User: The target is PadR, a negative transcription regulator from Lactococcus, and the binder is a 77-residue minibinder. What site does it occupy?

Target sequence: MLKGKDIILSLLHKEPLTGYEIMERIQNRLGYFVEGSTGMIYPALKKLEKEGFITSEEIIQHDKPNKKCYTICENGRKAVQDYIESPISQDKFISDFLLRAYLETNPIKELVTHEIDQITKRLAKLIEDNEAVIADMAAGQLFAYEFGKNMYQTQLNFLHRYLETEIRRSNP

Starting binder: SRKLTRSELRQLFKESSNQVLKNYLKWMDTGDINYLYIALGYVFLMRKASKELGDEEKEEDAEDLYDFVYDLIEENQ

Predicted complex (target, then binder):
């Protein structure tokens, strides 16, 4: 099972990061396939440090609380290895859009139109969030990014075709 | 006094969690400890919502946030 601990430690396995940088990566670069509560990132970092999986170095700021830069420890690296060796868990797929379509609780044309708008926004955000780092992506990162783009585009293609078919039925 | 549904309780928990983060970040940006006290108020809403739901995972999250915010208040007062 994928846990917030595994995500945080895997990010720190690659490089030291501040709490804000960890939050930004989870929210903006992993958000299309990783469910994460951004509200729990900082308590999780404090717990991981207390348990000896990570250490922190303070970055002194004038007239503001210090920032912390986190670095993974040997125990944290062992925890990442345990995650890597664990079974790949099954993805969860939950779609309110599809449930409403299946149950016919809303007019299908309105559901499809709304979903097109939502997916268009998600695709634009995915591209924007990754634009600055795409040249530096490792092969696996690029694979995941391209998969996400194709997933959204395929959904849009289907929804647009469906809407076009529905319009033709209304205008014999 | 109207009781909240389970769906409304889950929404209250989620929104309160987002407010804890928002106020923590405001404290990080300003140093104004009042933001930590506001964050603590939202933690109490999370506790109440999770307890009414009987959701042990959410109760644990609320307690982790309580410890985090409370320790920050003690360290900075």
């Amino acid at each position: 099972m994928l846990k917030g601990k595994d995500i945080i430690l895997s990010l720190l396995h690659k490089e030291p990061l501040t709490g804000y940088e960890i939050m930004e990566r989870i929210q903006n670069r992993l958000g299309y396939f990783v469910e994460g509560s951004t509200g729990m990132i900082y308590p999780a970092l404090k717990k991981l440090e207390k348990e000896g999986f990570i250490t922190s170095e303070e970055i002194i700021q004038h007239d503001k609380p210090n920032k912390k830069c986190y670095t993974i420890c040997e125990n944290g690296r062992k925890a990442v290895q345990d995650y890597i060796e664990s079974p790949i868990s099954q993805d969860k797929f939950i779609s309110d859009f599809l449930l409403r379509a299946y149950l016919e609780t809303n007019p299908i044309k309105e559901l499809v139109t709304h979903e097109i708008d939502q997916i268009t926004k998600r695709l634009a955000k995915l591209i924007e969030d990754n634009e600055a780092v795409i040249a530096d992506m490792a092969a696996g990162q690029l694979f995941a990014y391209e998969f996400g783009k194709n997933m959204y585009q395929t959904q849009l293609n289907f929804l647009h075709r469906y809407l076009e078919t529905e319009i033709r039925r209304s205008n014999p | 006094s109207r009781k909240l549904t389970r769906s409304e309780l889950r929404q209250l928990f989620k929104e309160s969690s987002n407010q804890v983060l928002k106020n923590y970040l405001k404290w990080m940006d300003t140093g104004d400890i009042n933001y930590l006290y506001i964050a603590l108020g939202y933690v109490f809403l999370m506790r109440k919502a999770s307890k009414e739901l009987g959701d042990e995972e959410k109760e644990e999250d609320a307690e982790d946030l309580y410890d985090f915010v409370y320790d920050l208040i003690e360290e900075n007062q």

Reply: The site includes target Met23, Tyr42, Pro43, Lys46 and Lys47 in helices, loop residues Ser37 to Met40, and another loop around Pro65 leading to Lys67 on a strand. It offers nonpolar surface alongside positively charged lysines, and the binder meets it with helices 1 and 3. All structures and binding changes here are computational predictions, not experimental observations. Each design is made from and compared with the best so far, called the reference.

User: What happens with M28V, G31F and F68M?

Reply: Binder Met28 in helix 1 rests against target Lys67, the binder's loop residue Gly31 grazes target Pro65, and binder Phe68 in helix 3 covers target Tyr42, Pro43 and Lys46. Predicted binding is much weaker, and the design cannot be placed reliably. Losing the broad aromatic ring may matter, but the three mutations are not separated.

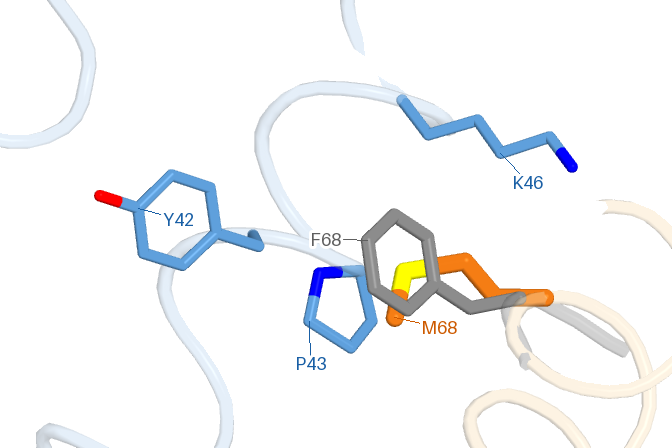
F68M is laid onto the earlier design's pose, with the old side chain gray, the new one orange, and target Tyr42, Pro43 and Lys46 blue. The close-ups each come from a single predicted structure, whose polar contacts are dashed; some don't hold up in repeat predictions, and the text doesn't count them.

User: And D64N with F68M?

Reply: Binder Asp64, a helical turn from Phe68, forms a salt bridge with target Lys47. This pair also gives much weaker predicted binding, without a dependable pose. Asparagine removes the charge and methionine removes the ring, so either could be responsible.

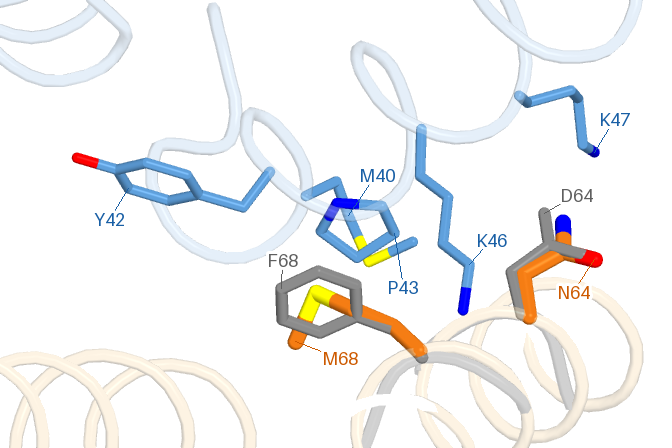
F68M and D64N are overlaid on the earlier pose beside target Met40, Tyr42, Pro43, Lys46 and Lys47.

User: What about Y24L and D61F?

Reply: Binder Tyr24 in helix 1 lies against target Tyr42, and binder Asp61 in helix 3 against target Met40. Binding is predicted to be far weaker, and no convincing complex emerges. Leucine may be a poor substitute for a flat ring, or phenylalanine may crowd target Met40.

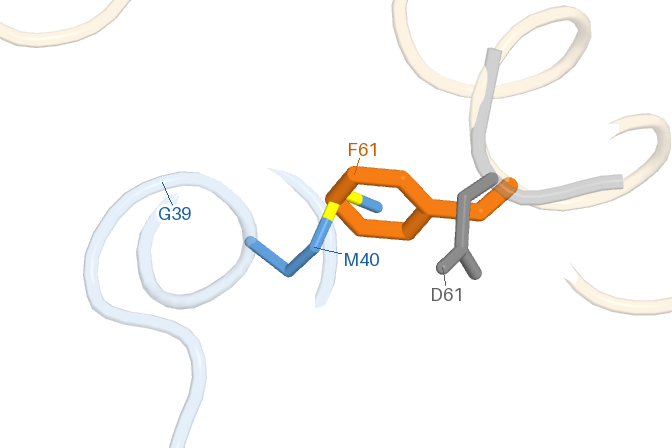
D61F is superimposed on the earlier pose near target Gly39 and Met40.

User: How do W27I and D64Q fare?

Reply: Binder Trp27 in helix 1 sits on target Pro65, while binder Asp64 pairs with target Lys47. Predicted binding weakens sharply, so the start remains the reference. The placement is uncertain, but the mutations remove two plausible supports: an aromatic face against proline and a negative charge beside lysine.

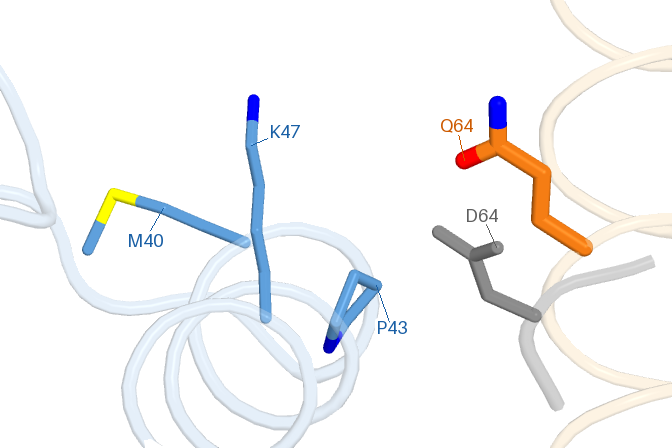
D64Q is shown with target Met40, Pro43 and Lys47.

User: What do V20T, K22Q and D67E do?

Reply: Binder Val20 and Lys22 in helix 1 have no persistent target contact, and binder Asp67 in helix 3 only brushes target Lys46. Predicted binding is stronger, and this design becomes the reference. Binder Thr20 and Gln22 still lack steady contacts, and Glu67 stays at the fringe, so the contacts do not explain the gain.

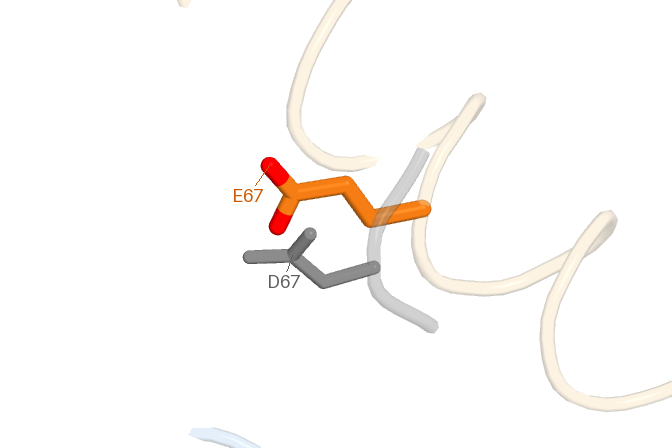
D67E is shown with no target residue close enough to draw.

User: What follows from W27I with G31Y?

Reply: Binder Trp27 leans on target Pro65, which binder Gly31 just reaches. The design has much weaker predicted binding and no trustworthy pose. Both designs containing W27I lose ground, which suggests that the tryptophan matters, though each carries another mutation that could contribute.

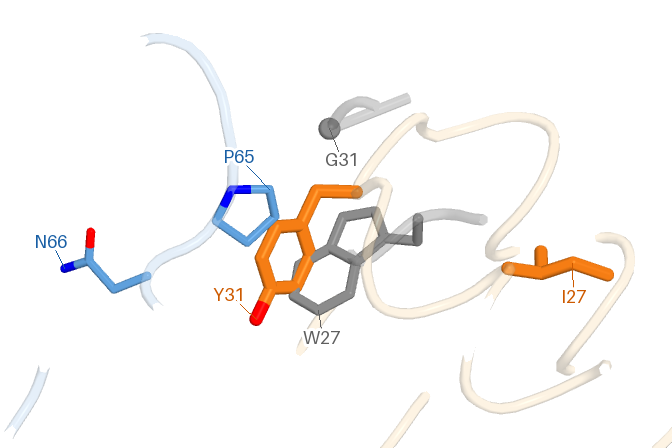
G31Y and W27I are laid onto the earlier pose beside target Pro65 and Asn66.

User: And Y24H with D61S?

Reply: Binder Tyr24 contacts target Tyr42, and binder Asp61 contacts target Met40. Predicted binding is about the same, so the reference stays. Histidine and serine keep those respective partners. Elsewhere, binder Met28 shifts from target Lys67 to Tyr42, and binder Asp64 loses its salt bridge. A ring at binder position 24 and a small residue at 61 seem more acceptable than the earlier leucine and phenylalanine, and that salt bridge may be dispensable.

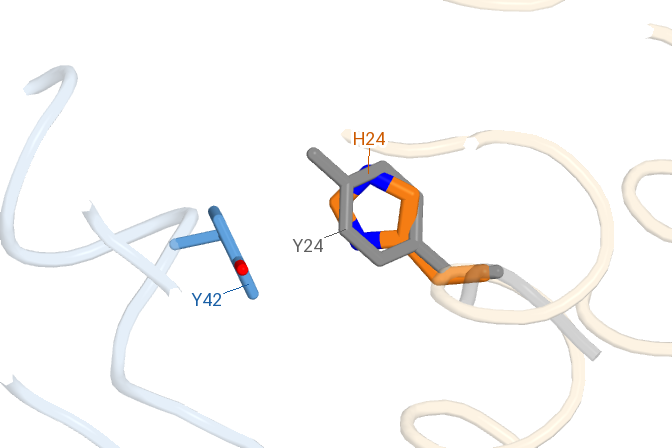
Y24H is shown beside target Tyr42.

User: What comes of K14M and S17M?

Reply: In binder helix 1, Lys14 has no lasting target contact, while Ser17 skims target Ser37 and Gly39. The pair strengthens predicted binding, and both mutations enter the reference. Binder Met17 now settles against target Gly39 and Met40, whereas binder Met14 only grazes target Ser37. A longer nonpolar side chain at 17 probably covers loop surface that serine could hardly reach, although this design does not isolate it.

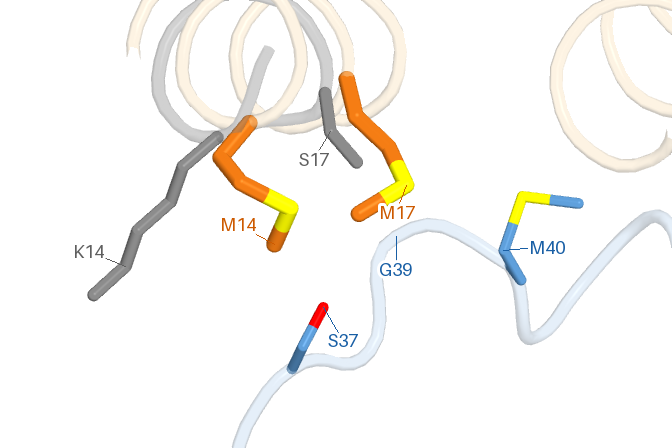
S17M and K14M are shown with target Ser37, Gly39 and Met40.

User: How about M28D and D64E?

Reply: Binder Met28 lies along target Lys67, and binder Asp64 pairs with target Lys47. Computed binding is far weaker. Binder Glu64 preserves the salt bridge, but binder Asp28 loses the methionine's packing and only brushes target Lys64 and Pro65. That makes M28D the likelier cause: lysine has a long hydrocarbon stem, which a short acid covers poorly despite its complementary charge.

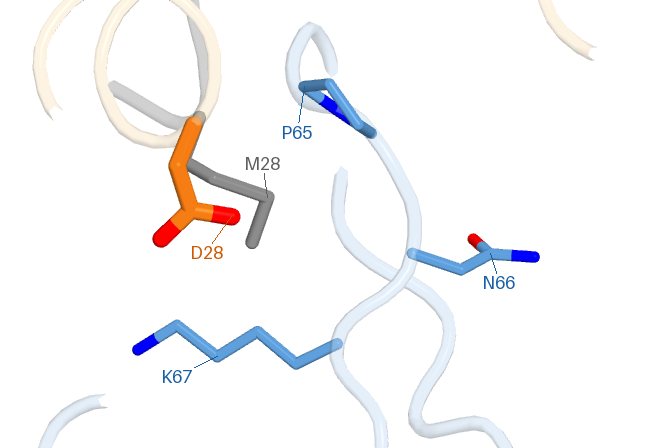
M28D is shown near target Pro65, Asn66 and Lys67.

User: What does Y70R do alone?

Reply: Binder Tyr70 in helix 3 makes no regular contact with the target. Predicted binding is essentially unchanged, and the mutation is not kept. Arginine finds no steady partner either, which probably explains why such different chemistry is tolerated.

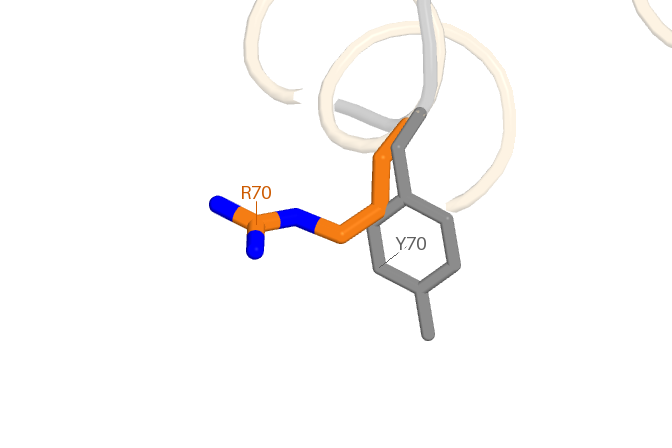
Y70R is shown with no target residue near enough to draw.

User: And L21V with D71F?

Reply: Binder Leu21 in helix 1 nestles against target Met23 and Tyr42, and binder Asp71 in helix 3 forms a salt bridge with target Lys46. Much weaker binding is predicted, with no reliable placement. Valine is shorter and less favorable in a helix than leucine, while phenylalanine cannot form the salt bridge. Either change could account for the loss.

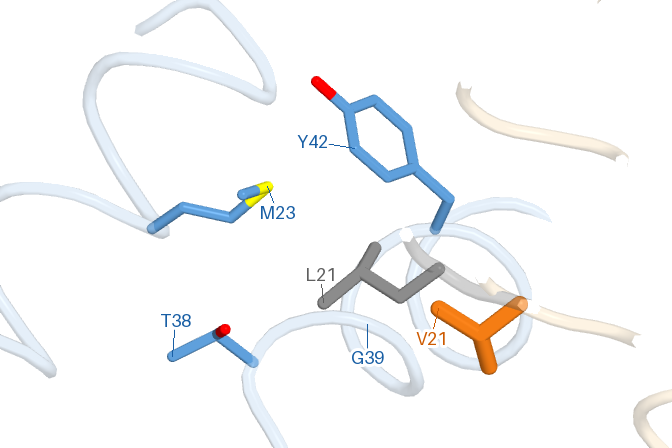
L21V is shown with target Met23, Thr38, Gly39 and Tyr42.

User: What happens with F68N by itself?

Reply: In the reference, binder Phe68 presses against target Tyr42 and Pro43. Replacing it makes predicted binding much weaker. The binder adopts a different pose, in which its Asn68 hydrogen bonds to the backbone of target Asn66. This single mutation ties the loss to position 68, where the large nonpolar ring probably anchors the original arrangement.

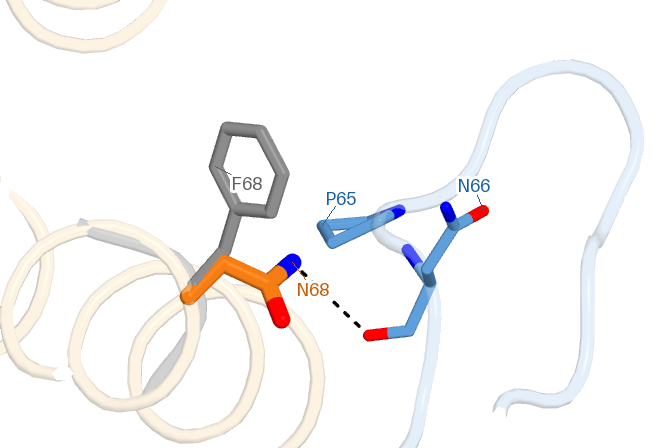
F68N is shown near target Pro65 and Asn66, with the old binder laid onto the new pose.

User: And L65W by itself?

Reply: Binder Leu65 in helix 3 touches target Met40 and Pro43. With tryptophan, predicted binding is stronger, and the design becomes the reference. Binder Trp65 keeps both partners and adds a hydrogen bond to the backbone of target Gly39. The likely advantage is that its indole ring combines a broad nonpolar face with an NH donor, which leucine's side chain lacks.

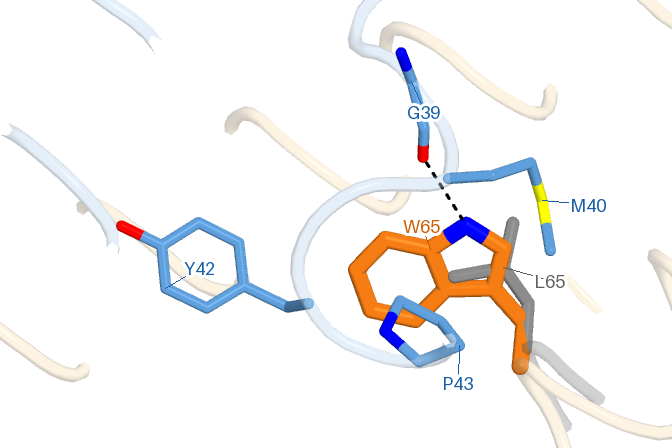
L65W is shown with target Gly39, Met40, Tyr42 and Pro43.

User: What about M14Q?

Reply: Binder Met14 makes only glancing contact with target Ser37. Predicted binding holds about level, and the reference keeps methionine. Glutamine touches the same serine just as lightly. This fits the idea that binder Met17 supplied the earlier gain, though removing binder Lys14 could also have helped.

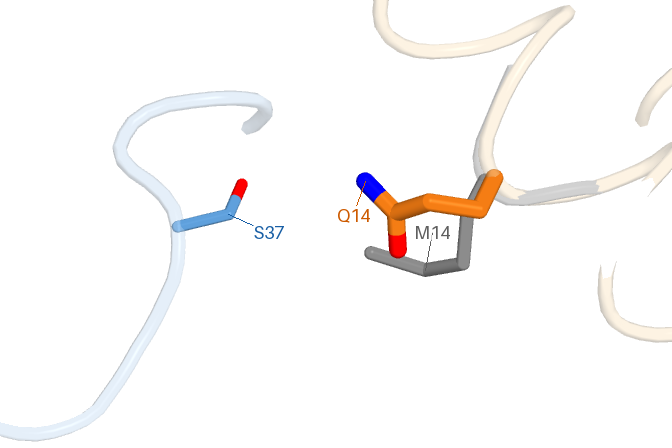
M14Q is shown beside target Ser37.

User: How do M17A, W65L and E67D fare together?

Reply: Binder Met17 covers target Gly39 and Met40. Binder Trp65 hydrogen bonds to that glycine and rests on target Met40 and Pro43, while binder Glu67 now makes a backbone hydrogen bond to target Lys46. Predicted binding becomes far weaker. Binder Ala17 has no steady contact, Leu65 retains the packing without the hydrogen bond, and Asp67 scarcely reaches the lysine. A looser hold on the target loop is a plausible cause, but each mutation's share is unknown.

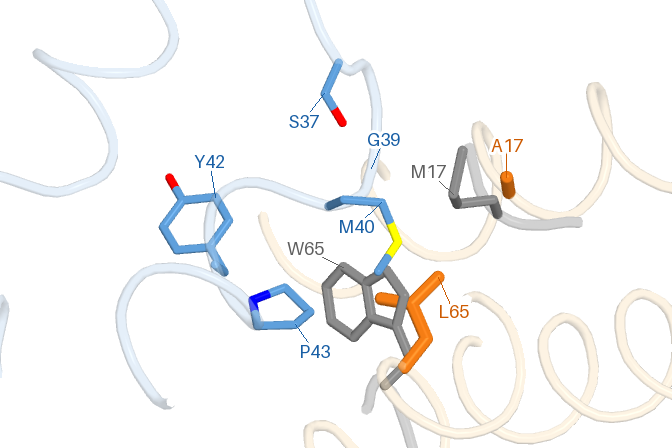
W65L and M17A are shown with target Ser37, Gly39, Met40, Tyr42 and Pro43.

User: What do M17N and G31W give?

Reply: Binder Met17 lies over target Gly39 and Met40, and binder Gly31 lightly touches target Pro65. There is little change in predicted binding, so neither mutation is carried forward. Binder Asn17 keeps only target Gly39, while binder Trp31 spreads across target Asp63, Lys64 and Pro65, and binder Met28 gains contact with that proline. New packing on one target loop may offset the loss on the other.

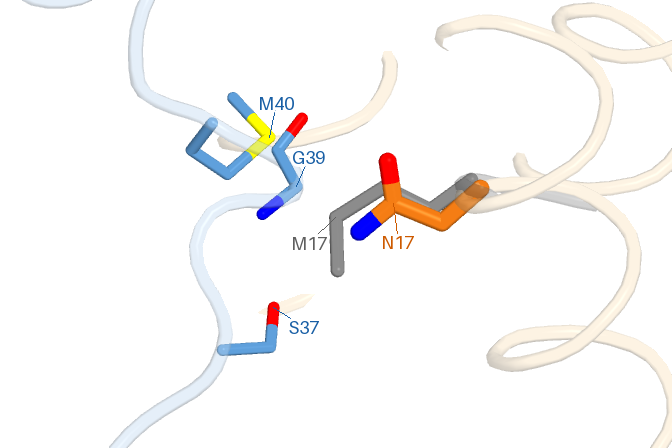
M17N is shown near target Ser37, Gly39 and Met40.

User: And F68V with D71L?

Reply: Binder Phe68 contacts target Tyr42, Pro43 and Lys46, and binder Asp71 pairs with that lysine. Modelled binding is much weaker, and the pose is unresolved. Both replacements are nonpolar, but valine probably cannot span the surface the ring covered, and leucine offers no charge to the lysine.

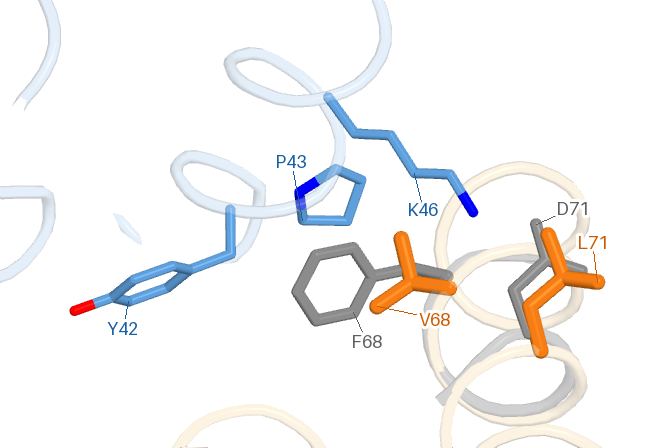
F68V and D71L are overlaid on the earlier pose beside target Tyr42, Pro43 and Lys46.

User: What about L21I, W27M and D71I?

Reply: Binder Leu21 meets target Met23 and Tyr42, binder Trp27 meets target Pro65, and binder Asp71 bridges to target Lys46. The prediction is for far weaker binding, with no credible pose. Altered branching, a lost ring and a lost charge could each contribute.

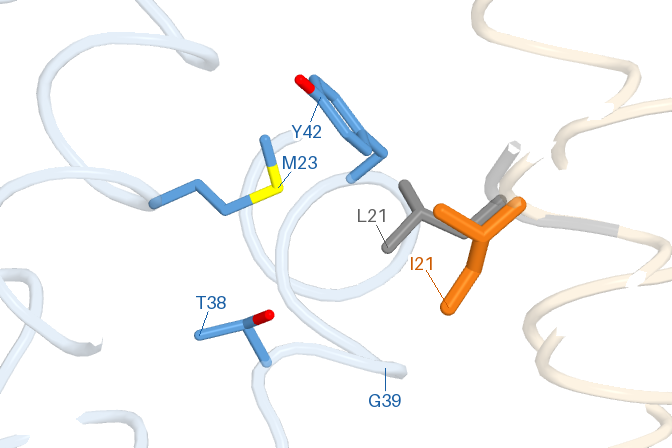
L21I is shown with target Met23, Thr38, Gly39 and Tyr42.

User: Which design is best overall?

Reply: It is the reference established by L65W, carrying K14M, S17M, V20T, K22Q, L65W and D67E. Its predicted binding is much stronger than that of the start, and its interface is modelled with confidence.

Final binder: SRKLTRSELRQLFMESMNQTLQNYLKWMDTGDINYLYIALGYVFLMRKASKELGDEEKEEDAEDWYEFVYDLIEENQ

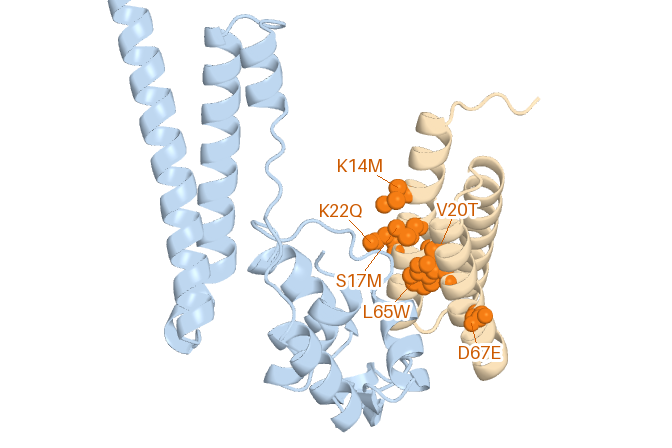
The whole final complex has the target in pale blue and the binder in pale orange, with side chains that differ from the start as orange spheres.

User: What does this target want from a binder?

Reply: The predictions favor large side chains over target Gly39, Met40, Tyr42 and Pro43. Single mutations give the clearest evidence, both in binder helix 3: Phe68 supplies a nonpolar ring, and Trp65 combines packing with a hydrogen bond to the target backbone.

The preferences in binder helix 1 are less certain because those mutations come in combinations. The favored pattern has binder Met17 reaching target Gly39 and Met40, binder Leu21 against target Met23 and Tyr42, and a ring at binder position 24 beside that tyrosine, which the unmutated binder Leu25 also touches. Binder Trp27 and Met28 extend the packing to target Pro65 and Lys67, respectively.

Binder Asp71 and Asp64 provide negative partners for target Lys46 and Lys47, although one design loses the latter salt bridge with little predicted cost. Binder Glu67 adds a backbone hydrogen bond to target Lys46. There appears to be some freedom at binder positions 14 and 70, and room for serine at 61.

The predictions argue most directly against a small polar residue at binder position 68. They also disfavor combinations that shrink the main packing side chains, put a short acid at binder position 28, or trade binder Asp71 for a nonpolar residue.